# Mutations in a nanobody designed against 2-isopropylmalate synthase

The target was 2-isopropylmalate synthase from Enterobacteriaceae.

Target sequence: MVEAAINAGATTINIPDTVGYTMPFEFAGIISGLYERVPNIDKAIISVHTHDDLGLAVGNSLAAVHAGARQVEGAMNGIGERAGNCSLEEVIMAIKVRKDILNVHTAINHQEIWRTSQLVSQICNMPIPANKAIVGSGAFAHSSGIHQDGVLKNRENYEIMTPESIGLNQIQLNLTSRSGRAAVETSHG

Starting nanobody, numbered sequentially along the chain: QVQLQESGGGSVQPGGSLTLSCAASGYDDDIRVMGWFRQAPGKENEGVAAIRIRIGLLTYADSVKGRFTISRDNAKDTVYLRMNSLKPEDTAIYYCASARDGRWWDPKNHYWGQGTQVTVSS

Modelled complex:
């Protein structure tokens, strides 16, 4: 029970969609329901872990963030069992591009996404499809241009994480063990 | 003890804008929710907007979505309600509130400000 775990000292509550069949509005409802029903929920951070069996992992993670989740667990390039985990590069870029709706930020430098994605692809010997969002060979050039000259460029005036901004609307991102590194950009105090 | 001081109320014509502010004083380490309730003449007190301080999650009543914006200045412990496109039905006494627990919708144990009048009429 979530309340009892928090009373026992838990500071992070993980809410998984392990089978990967949940719809984004359904998953968001689970998160918002915790804020409506759990009296001590504000003493913990809600973390989500989604799978991509129906191609909804990123959508479910973003819906959960919109509903109050502040940590997303996933993997670069979406690697993982079956159809894979939530693609963290896609979540990061969605947050940076659509901060106007999501009202959160991340300190992760989007230029580091490409290098990290390439390293993971090489270490795991798992090529990235050319048309994969954000990190595919064609999409990276286009996404970089959009972010520099379009919506994200207009939002680059948004401040990089500082100690004073940590924790108010910051999102923590955890890499799964399959990415081989815990290169986690987190809101740490 | 937490004390809440509202300001910014007044009269405007329909379609106008006002910004309410709520300065909090008194120290309390508990994680909490701050926001606004309102009470129109002859109506029950209703929640308008809230912000969960730790995570920045914003919530709004359906009747004000897209028109009102809640925000917070961490440096000044001040919460703001920017009200745009005001309508006569927004006329009410607006109260700043602070929830001690996560149940914003249940106001029994909230701390309250004194209220500030907002009037929208031609």
């Amino acid at each position: 029970m979530v309340e009892a775990a928090i009373n026992a000292g838990a500071t992070t509550i993980n809410i998984p969609d392990t089978v990967g069949y949940t719809m984004p509005f359904e998953f968001a409802g689970i998160i918002s329901g915790l804020y409506e029903r759990v009296p001590n929920i504000d003493k913990a951070i809600i973390s989500v872990h989604t799978h991509d069996d129906l191609g909804l992992a990123v959508g479910n993670s973003l819906a959960a963030v919109h509903a109050g989740a502040r940590q997303v667990e996933g993997a670069m390039n979406g690697i993982g069992e079956r159809a894979g985990n939530c693609s963290l590069e896609e979540v990061i870029m969605a947050i940076k591009v659509r901060k106007d709706i999501l009202n959160v930020h991340t300190a992760i430098n989007h230029q580091e996404i490409w290098r990290t994605s390439q390293l993971v692809s090489q270490i795991c010997n798992m090529p990235i499809p050319a048309n994969k969002a954000i990190v595919g060979s064609g999409a990276f050039a286009h996404s970089s241009g959009i972010h520099q000259d379009g919506v994200l460029k207009n939002r680059e005036n948004y401040e990089i994480m500082t100690p004073e901004s940590i924790g108010l609307n910051q999102i923590q991102l955890n890499l799964t063990s399959r990415s081989g590194r815990a290169a986690v950009e987190t809101s740490h105090g | 003890q937490v004390q809440l001081q509202e300001s910014g109320g007044g009269s405007v014509q329909p379609g106008g804008s006002l910004t309410l502010s709520c300065a909090a004083s008194g120290y309390d380490d508990d994680i909490r929710v701050m926001g606004w309730f309102r009470q129109a003449p002859g109506k029950e007190n209703e929640g308008v907007a809230a912000i969960r301080i730790r995570i920045g999650l914003l919530t709004y009543a359906d009747s004000v979505k897209g028109r009102f914006t809640i925000s917070r200045d961490n440096a000044k412990d001040t919460v703001y309600l920017r009200m745009n496109s005001l309508k006569p039905e927004d006329t009410a006494i607006y109260y700043c509130a602070s929830a001690r627990d996560g149940r914003w919708w249940d106001p029994k144990n909230h701390y309250w400000g004194q209220g500030t009048q907002v009037t929208v009429s031609s």

All structures and effects on binding were computed rather than measured, and they may be mistaken.

## Asp101Glu

Asp101Glu, in CDR3, was computed to be favorable. The aspartate had only grazed target Pro39, whereas the glutamate packed against target Pro39 and Asn40 and formed a salt bridge with Lys43. The extra methylene probably brought the negative charge within reach of the lysine. Although binder Arg103 lost its packing against target Pro39, this mutant became the template.

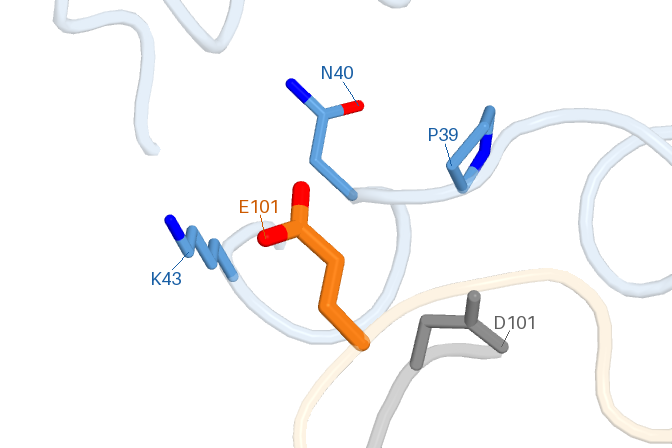
Asp101Glu beside target Pro39, Asn40 and Lys43, with the old side chain gray, the new one orange and target residues blue. The close-ups each come from a single predicted structure, whose polar contacts are dashed; the text counts only contacts that most of the models share.

## Arg32Asn/Glu101Asn

The double mutation Arg32Asn/Glu101Asn was computed to be unfavorable. In CDR1, Asn32 packed against target Asp42 as the arginine had. The shorter, neutral Asn101 gave up the salt bridge to target Lys43 and merely brushed Pro39 and Asp42. The nanobody shifted, and its Arg52 stopped packing on target Asp42. Either mutation could have contributed.

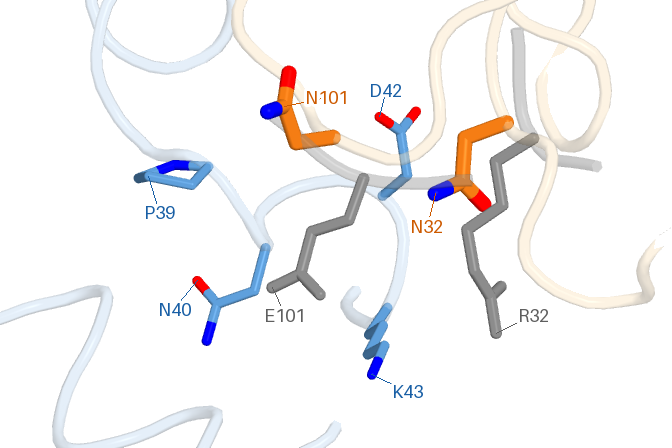
Arg32Asn/Glu101Asn with target Pro39, Asn40, Asp42 and Lys43.

## Arg103Ser

Shortening a CDR3 side chain through Arg103Ser was computed to be unfavorable. The arginine had lain against target Arg37, while the serine made no lasting contact. As both arginines are positive, the useful feature was probably the packing surface of a long side chain.

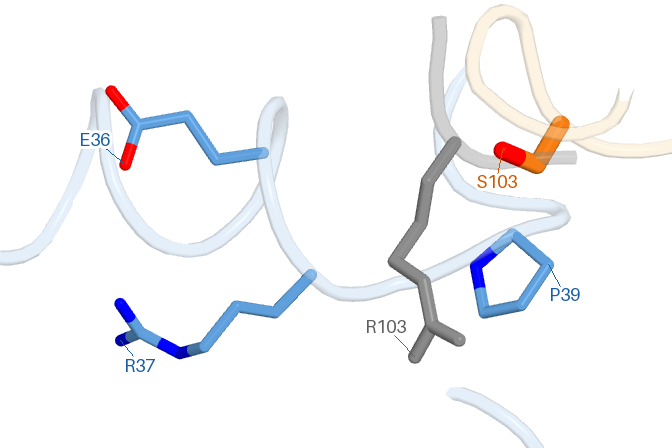
Arg103Ser near target Glu36, Arg37 and Pro39.

## Ile55Glu

Ile55Glu, in CDR2, was computed to be strongly unfavorable. The isoleucine had packed against target Tyr35, Gly68 and Arg70, with a hydrogen bond from its backbone to Arg70. The mutant could not be placed reliably on the target. Despite the nearby arginine, this site appeared to need a nonpolar group, perhaps because partly burying a carboxylate is costly.

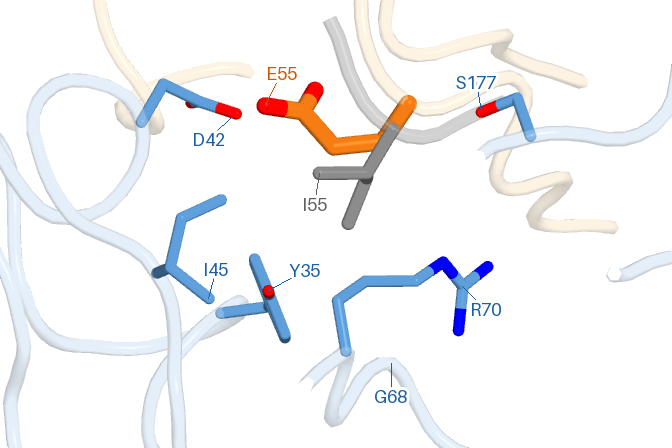
Ile55Glu overlaid on the template's pose, with target Tyr35, Asp42, Ile45, Gly68, Arg70 and Ser177.

## Glu101Gly

Removal of the side chain by Glu101Gly was computed to be unfavorable. The packing on target Pro39 and Asn40 and the salt bridge to Lys43 gave way to marginal contact with Pro39 and Asp42. In the shifted pose, the backbone of binder Gly102 gained a hydrogen bond to target Asp42, which apparently did not make up for the glutamate.

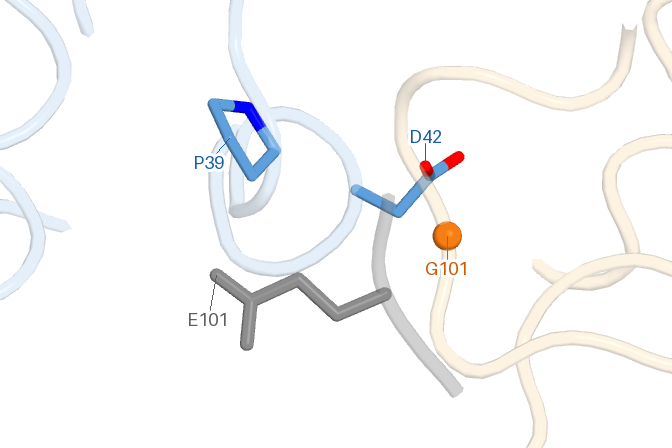
Glu101Gly with target Pro39 and Asp42, the template superimposed on the mutant's pose.

## Arg52Leu

For Arg52Leu, in CDR2, the effect was computed to be highly unfavorable. The arginine had hydrogen-bonded to the backbone of target Tyr35, packed on Tyr35 and Asp42, and formed a salt bridge with Asp42. Leucine can supply neither polar interaction, which may explain why no dependable binding mode emerged.

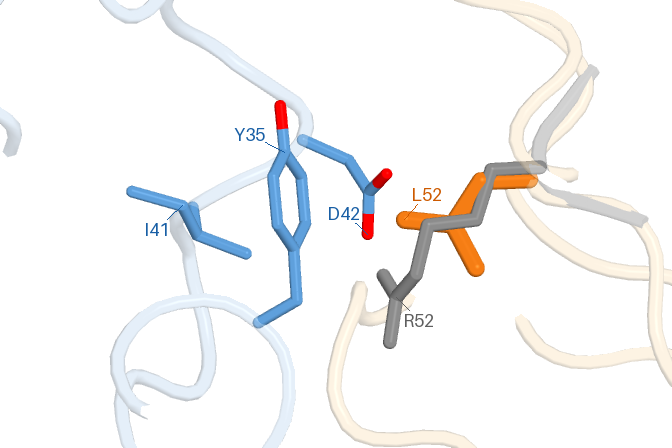
Arg52Leu overlaid on the template's pose, with target Tyr35, Ile41 and Asp42.

## Arg103His

Arg103His was computed to be unfavorable. The histidine kept the arginine's packing on target Arg37, added packing on Pro39 and hydrogen-bonded to the backbone of Glu36. Binder Glu101, however, lost its packing on target Asn40. Given these gains, the contacts did not readily explain the result.

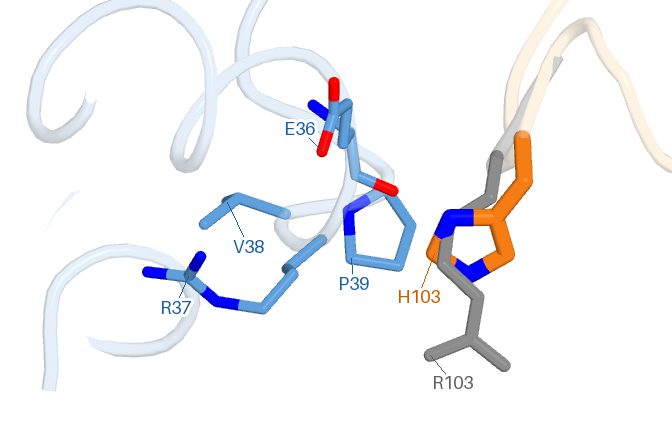
Arg103His beside target Glu36, Arg37, Val38 and Pro39.

## Leu57Trp/Gly102Val

Together, Leu57Trp and Gly102Val were computed to be markedly unfavorable. In the template, CDR2 Leu57 rested on target Tyr35, Ala67 and Gly68, and CDR3 Gly102 shared a backbone-to-backbone hydrogen bond with target Pro39. The mutant's position on the target was uncertain. Either the large indole or the branched valine might have crowded a close fit.

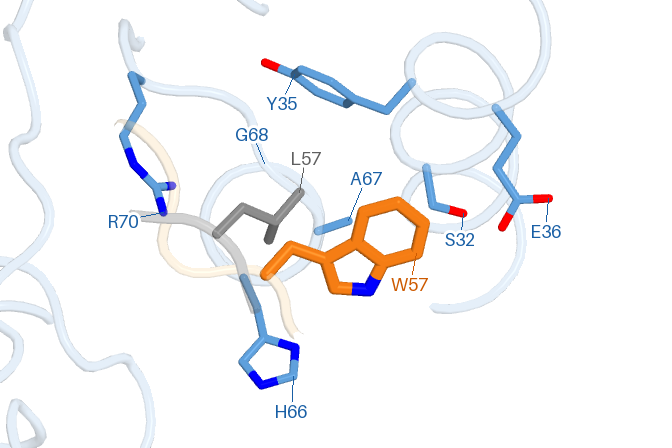
Leu57Trp with target Ser32, Tyr35, Glu36, His66, Ala67, Gly68 and Arg70.

## Ile55Val/Leu57Val

Trimming both CDR2 side chains, in Ile55Val/Leu57Val, was computed to be unfavorable. Val55 preserved the contacts with target Tyr35 and Arg70 but not Gly68. Val57 lost target Tyr35 and only skimmed Ala67, Gly68 and Arg70. Elsewhere, binder Ser71 gained packing on target Ala183, while binder Glu101 stopped packing on target Pro39 and Asn40. Two valines seemed too small to cover this patch, although their effects could not be separated.

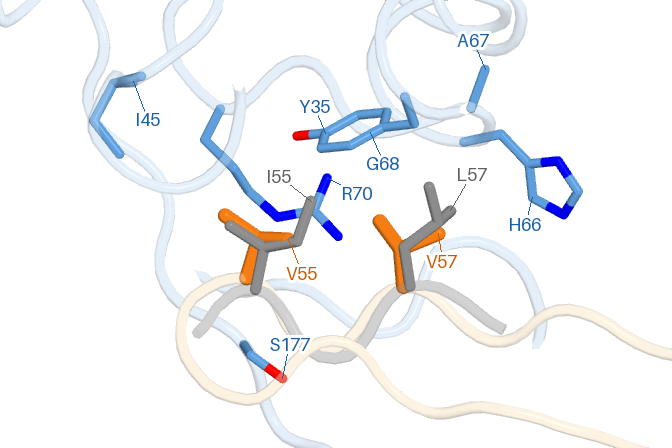
Ile55Val/Leu57Val with target Tyr35, Ile45, His66, Ala67, Gly68, Arg70 and Ser177.

## Arg32Asn

On its own, Arg32Asn was computed to be unfavorable. Both residues packed on target Asp42, so the differences lay elsewhere. Binder Arg52 lost its packing on target Asp42, and binder Glu101 lost both its packing on target Asn40 and the salt bridge to Lys43, while binder Arg103 gained contact with target Pro39. The arginine at position 32 may have helped to hold the neighboring loops in place.

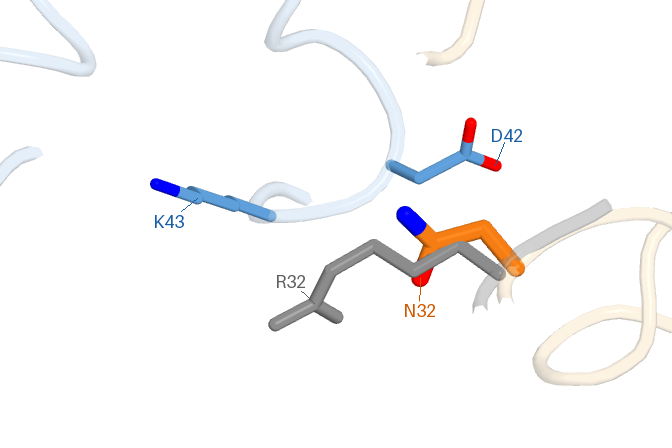
Arg32Asn beside target Asp42 and Lys43.

## Leu57Arg

The mutation Leu57Arg was computed to be strongly unfavorable. The arginine still packed on target Tyr35, and it added packing and a hydrogen bond with Ser32, a salt bridge with Glu36 and a hydrogen bond to the Ala67 backbone. However, the leucine's packing on target Ala67 and Gly68 disappeared, the pose moved, and binder Glu101 no longer packed on target Pro39 and Asn40. The new polar bonds were probably a poor exchange for a compact nonpolar fit.

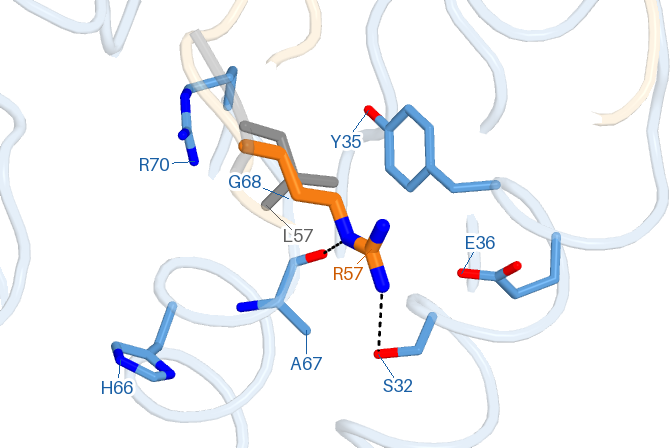
Leu57Arg with target Ser32, Tyr35, Glu36, His66, Ala67, Gly68 and Arg70.

## Gly102Val/Arg103Ser

Combining Gly102Val with Arg103Ser was computed to be highly unfavorable. Val102 lost the backbone hydrogen bond to target Pro39 and scarcely met that residue, while Ser103 left target Arg37 and only brushed Glu36. Binder Glu101 also lost its packing on target Pro39 and Asn40. The penalty exceeded that of Arg103Ser alone, suggesting that the branched valine further disturbed CDR3.

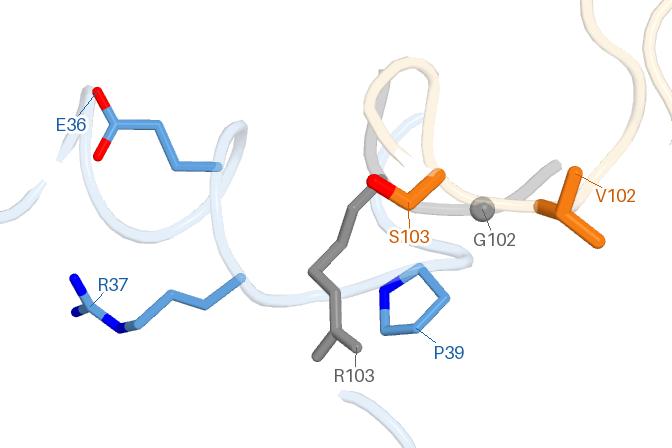
Gly102Val/Arg103Ser near target Glu36, Arg37 and Pro39.

## Arg54Leu/Glu101Ser

The pair Arg54Leu/Glu101Ser was computed to be unfavorable. In CDR2, Arg54 had hydrogen-bonded to the backbone of target Lys43 and packed on Ile45, but leucine made only glancing contacts from Asp42 to Ile45. Ser101 traded the glutamate's contacts for hydrogen bonds to the backbone of target Pro39 and Asp42, also bonding to and packing on the Asp42 side chain. As the pose shifted, binder Leu57 came away from target Tyr35 and binder Arg103 from target Arg37. The serine's gains seemingly did not cover these combined losses.

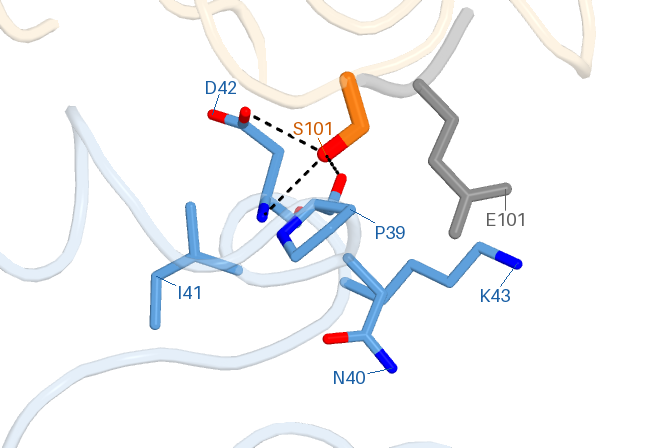
Glu101Ser with target Pro39, Asn40, Ile41, Asp42 and Lys43.

## Arg52Tyr/Leu57Tyr

Introducing two tyrosines through Arg52Tyr/Leu57Tyr was computed to be markedly unfavorable. Both original residues had packed on target Tyr35, and the arginine had supplied the salt bridge to target Asp42. No reliable complex was obtained. The lost charge, the bulk of the rings or both could have been responsible.

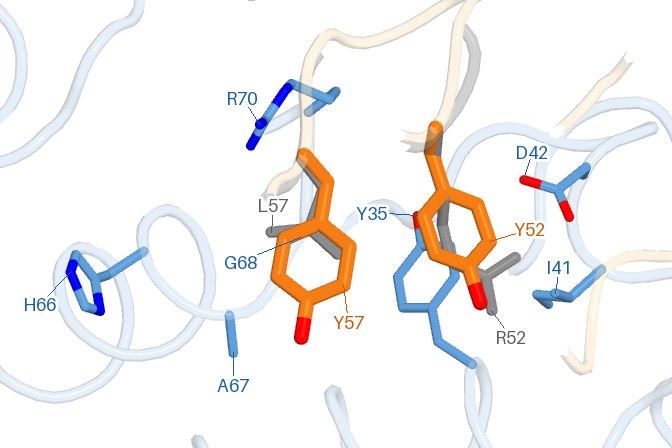
Arg52Tyr/Leu57Tyr overlaid on the template's pose, with target Tyr35, Ile41, Asp42, His66, Ala67, Gly68 and Arg70.

## Gly56Ser/Glu101Trp

Gly56Ser/Glu101Trp was computed to be unfavorable. In CDR2, Gly56 had lightly touched target Arg70, Asn103 and Ser177, and the serine formed a hydrogen bond from its backbone to target Asn103. Trp101, for all its size, only grazed target Pro39 and could not make the salt bridge to Lys43. That loss was the likelier cause, although neither mutation was examined alone.

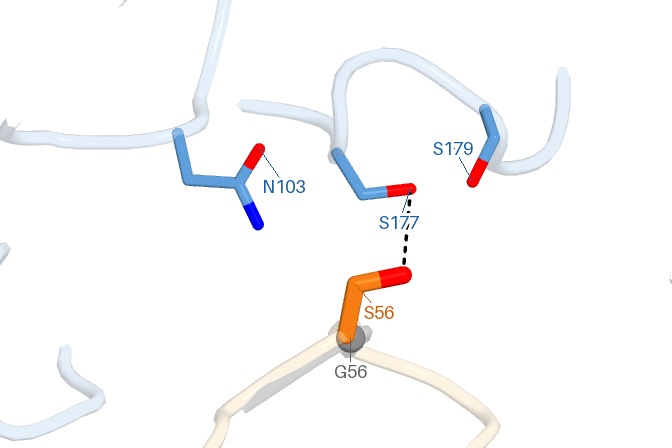
Gly56Ser near target Asn103, Ser177 and Ser179.

## Arg54Leu/Gly102Leu

With Arg54Leu/Gly102Leu, the change was computed to be strongly unfavorable. Both original residues had hydrogen-bonded to the target backbone, Arg54 at Lys43 and Gly102 at Pro39, and the mutant found no well-defined binding mode. Because Arg54Leu had cost less alongside Glu101Ser, the bulky leucine at position 102 plausibly contributed.

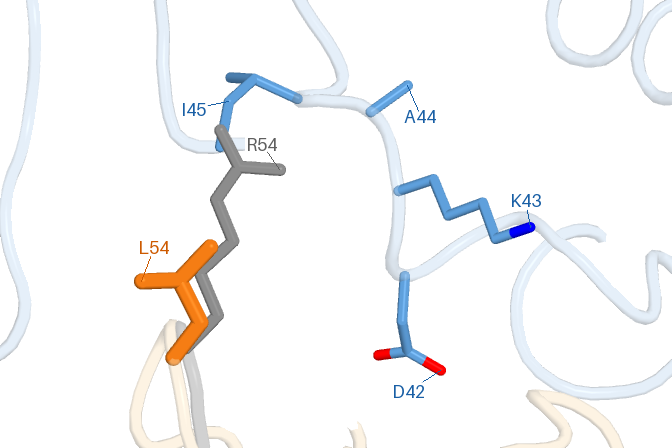
Arg54Leu overlaid on the template's pose, with target Asp42, Lys43, Ala44 and Ile45.

## Val33Ile/Gly102Ser

The double mutation Val33Ile/Gly102Ser was computed to be favorable. In CDR1, Ile33 packed on target Asp42, which valine had hardly reached. Ser102 retained the backbone hydrogen bond to target Pro39 and packed against it, adding hydrogen bonds to the backbone of Pro39, Ile41 and Asp42 and to the Asp42 side chain. A small hydroxyl-bearing residue seemed well matched to these exposed polar groups, though the credit could not be divided between the mutations.

The pose shifted, bringing binder Ile31 against target Asp42 and Lys43, and binder Arg103 against target Pro39. Binder Arg32 lost its packing on target Asp42, as did binder Glu101 on target Asn40, and binder Arg52 no longer bonded to the target Tyr35 backbone. This mutant became the template.

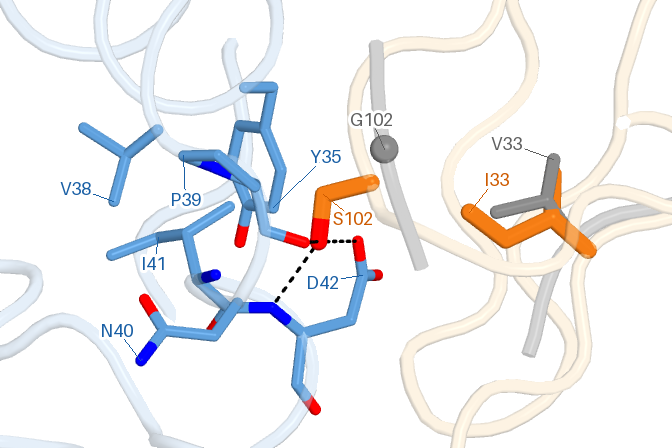
Val33Ile/Gly102Ser with target Tyr35, Val38, Pro39, Asn40, Ile41 and Asp42, the preceding template superimposed on the mutant's pose.

## Ile33Ala

Ile33Ala was computed to be highly unfavorable. Unlike isoleucine, alanine kept no stable contact with target Asp42. Binder Ile31 and Arg52 also lost their packing there, and Ile31 left target Lys43. Binder Arg32 instead packed on target Asp42 and Lys43, placing two positive charges close together. The larger side chain at position 33 thus appeared to support the surrounding interface.

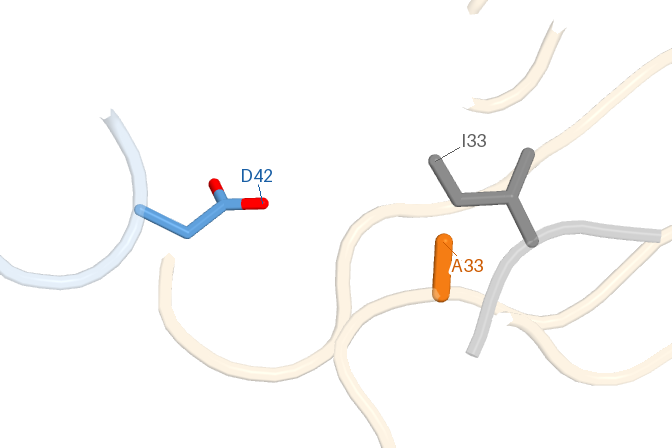
Ile33Ala beside target Asp42.

## The resulting design and the target's preferences

The best design carried Val33Ile/Asp101Glu/Gly102Ser. It had a confidently modelled interface and was computed to be far more favorable than the starting nanobody.

Final sequence: QVQLQESGGGSVQPGGSLTLSCAASGYDDDIRIMGWFRQAPGKENEGVAAIRIRIGLLTYADSVKGRFTISRDNAKDTVYLRMNSLKPEDTAIYYCASARESRWWDPKNHYWGQGTQVTVSS

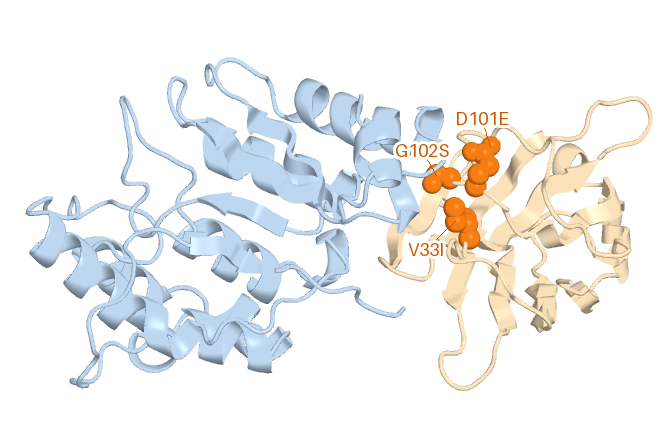
The final complex, with the target pale blue, the nanobody pale orange and the side chains that differ from the start as orange spheres.

The predictions favored a binder that surrounded target Asp42 and the adjoining backbone. This took a positively charged arginine at binder position 52, an arginine at 54 to hydrogen-bond to the backbone, a substantial aliphatic residue at 33 and, alongside it, a small polar serine at 102. On the neighboring target patch of Tyr35, Ala67, Gly68 and Arg70, they favored medium-sized nonpolar side chains, with isoleucine at binder position 55 and leucine at 57.

Glutamate was preferred at binder position 101, although its only steady contact in the final model was with target Pro39. Arginine was preferred at 103, where it lay along target Glu36, Arg37 and Pro39, and over asparagine at 32.

The predictions argued against charge at binder positions 55 and 57, loss of the charge at 52, and truncation at 33 or 103. From double mutants only, they also disfavored aromatic rings at 57 and valine or leucine at 102. Additional hydrogen bonds or salt bridges were no guarantee of better predicted binding when existing packing was lost.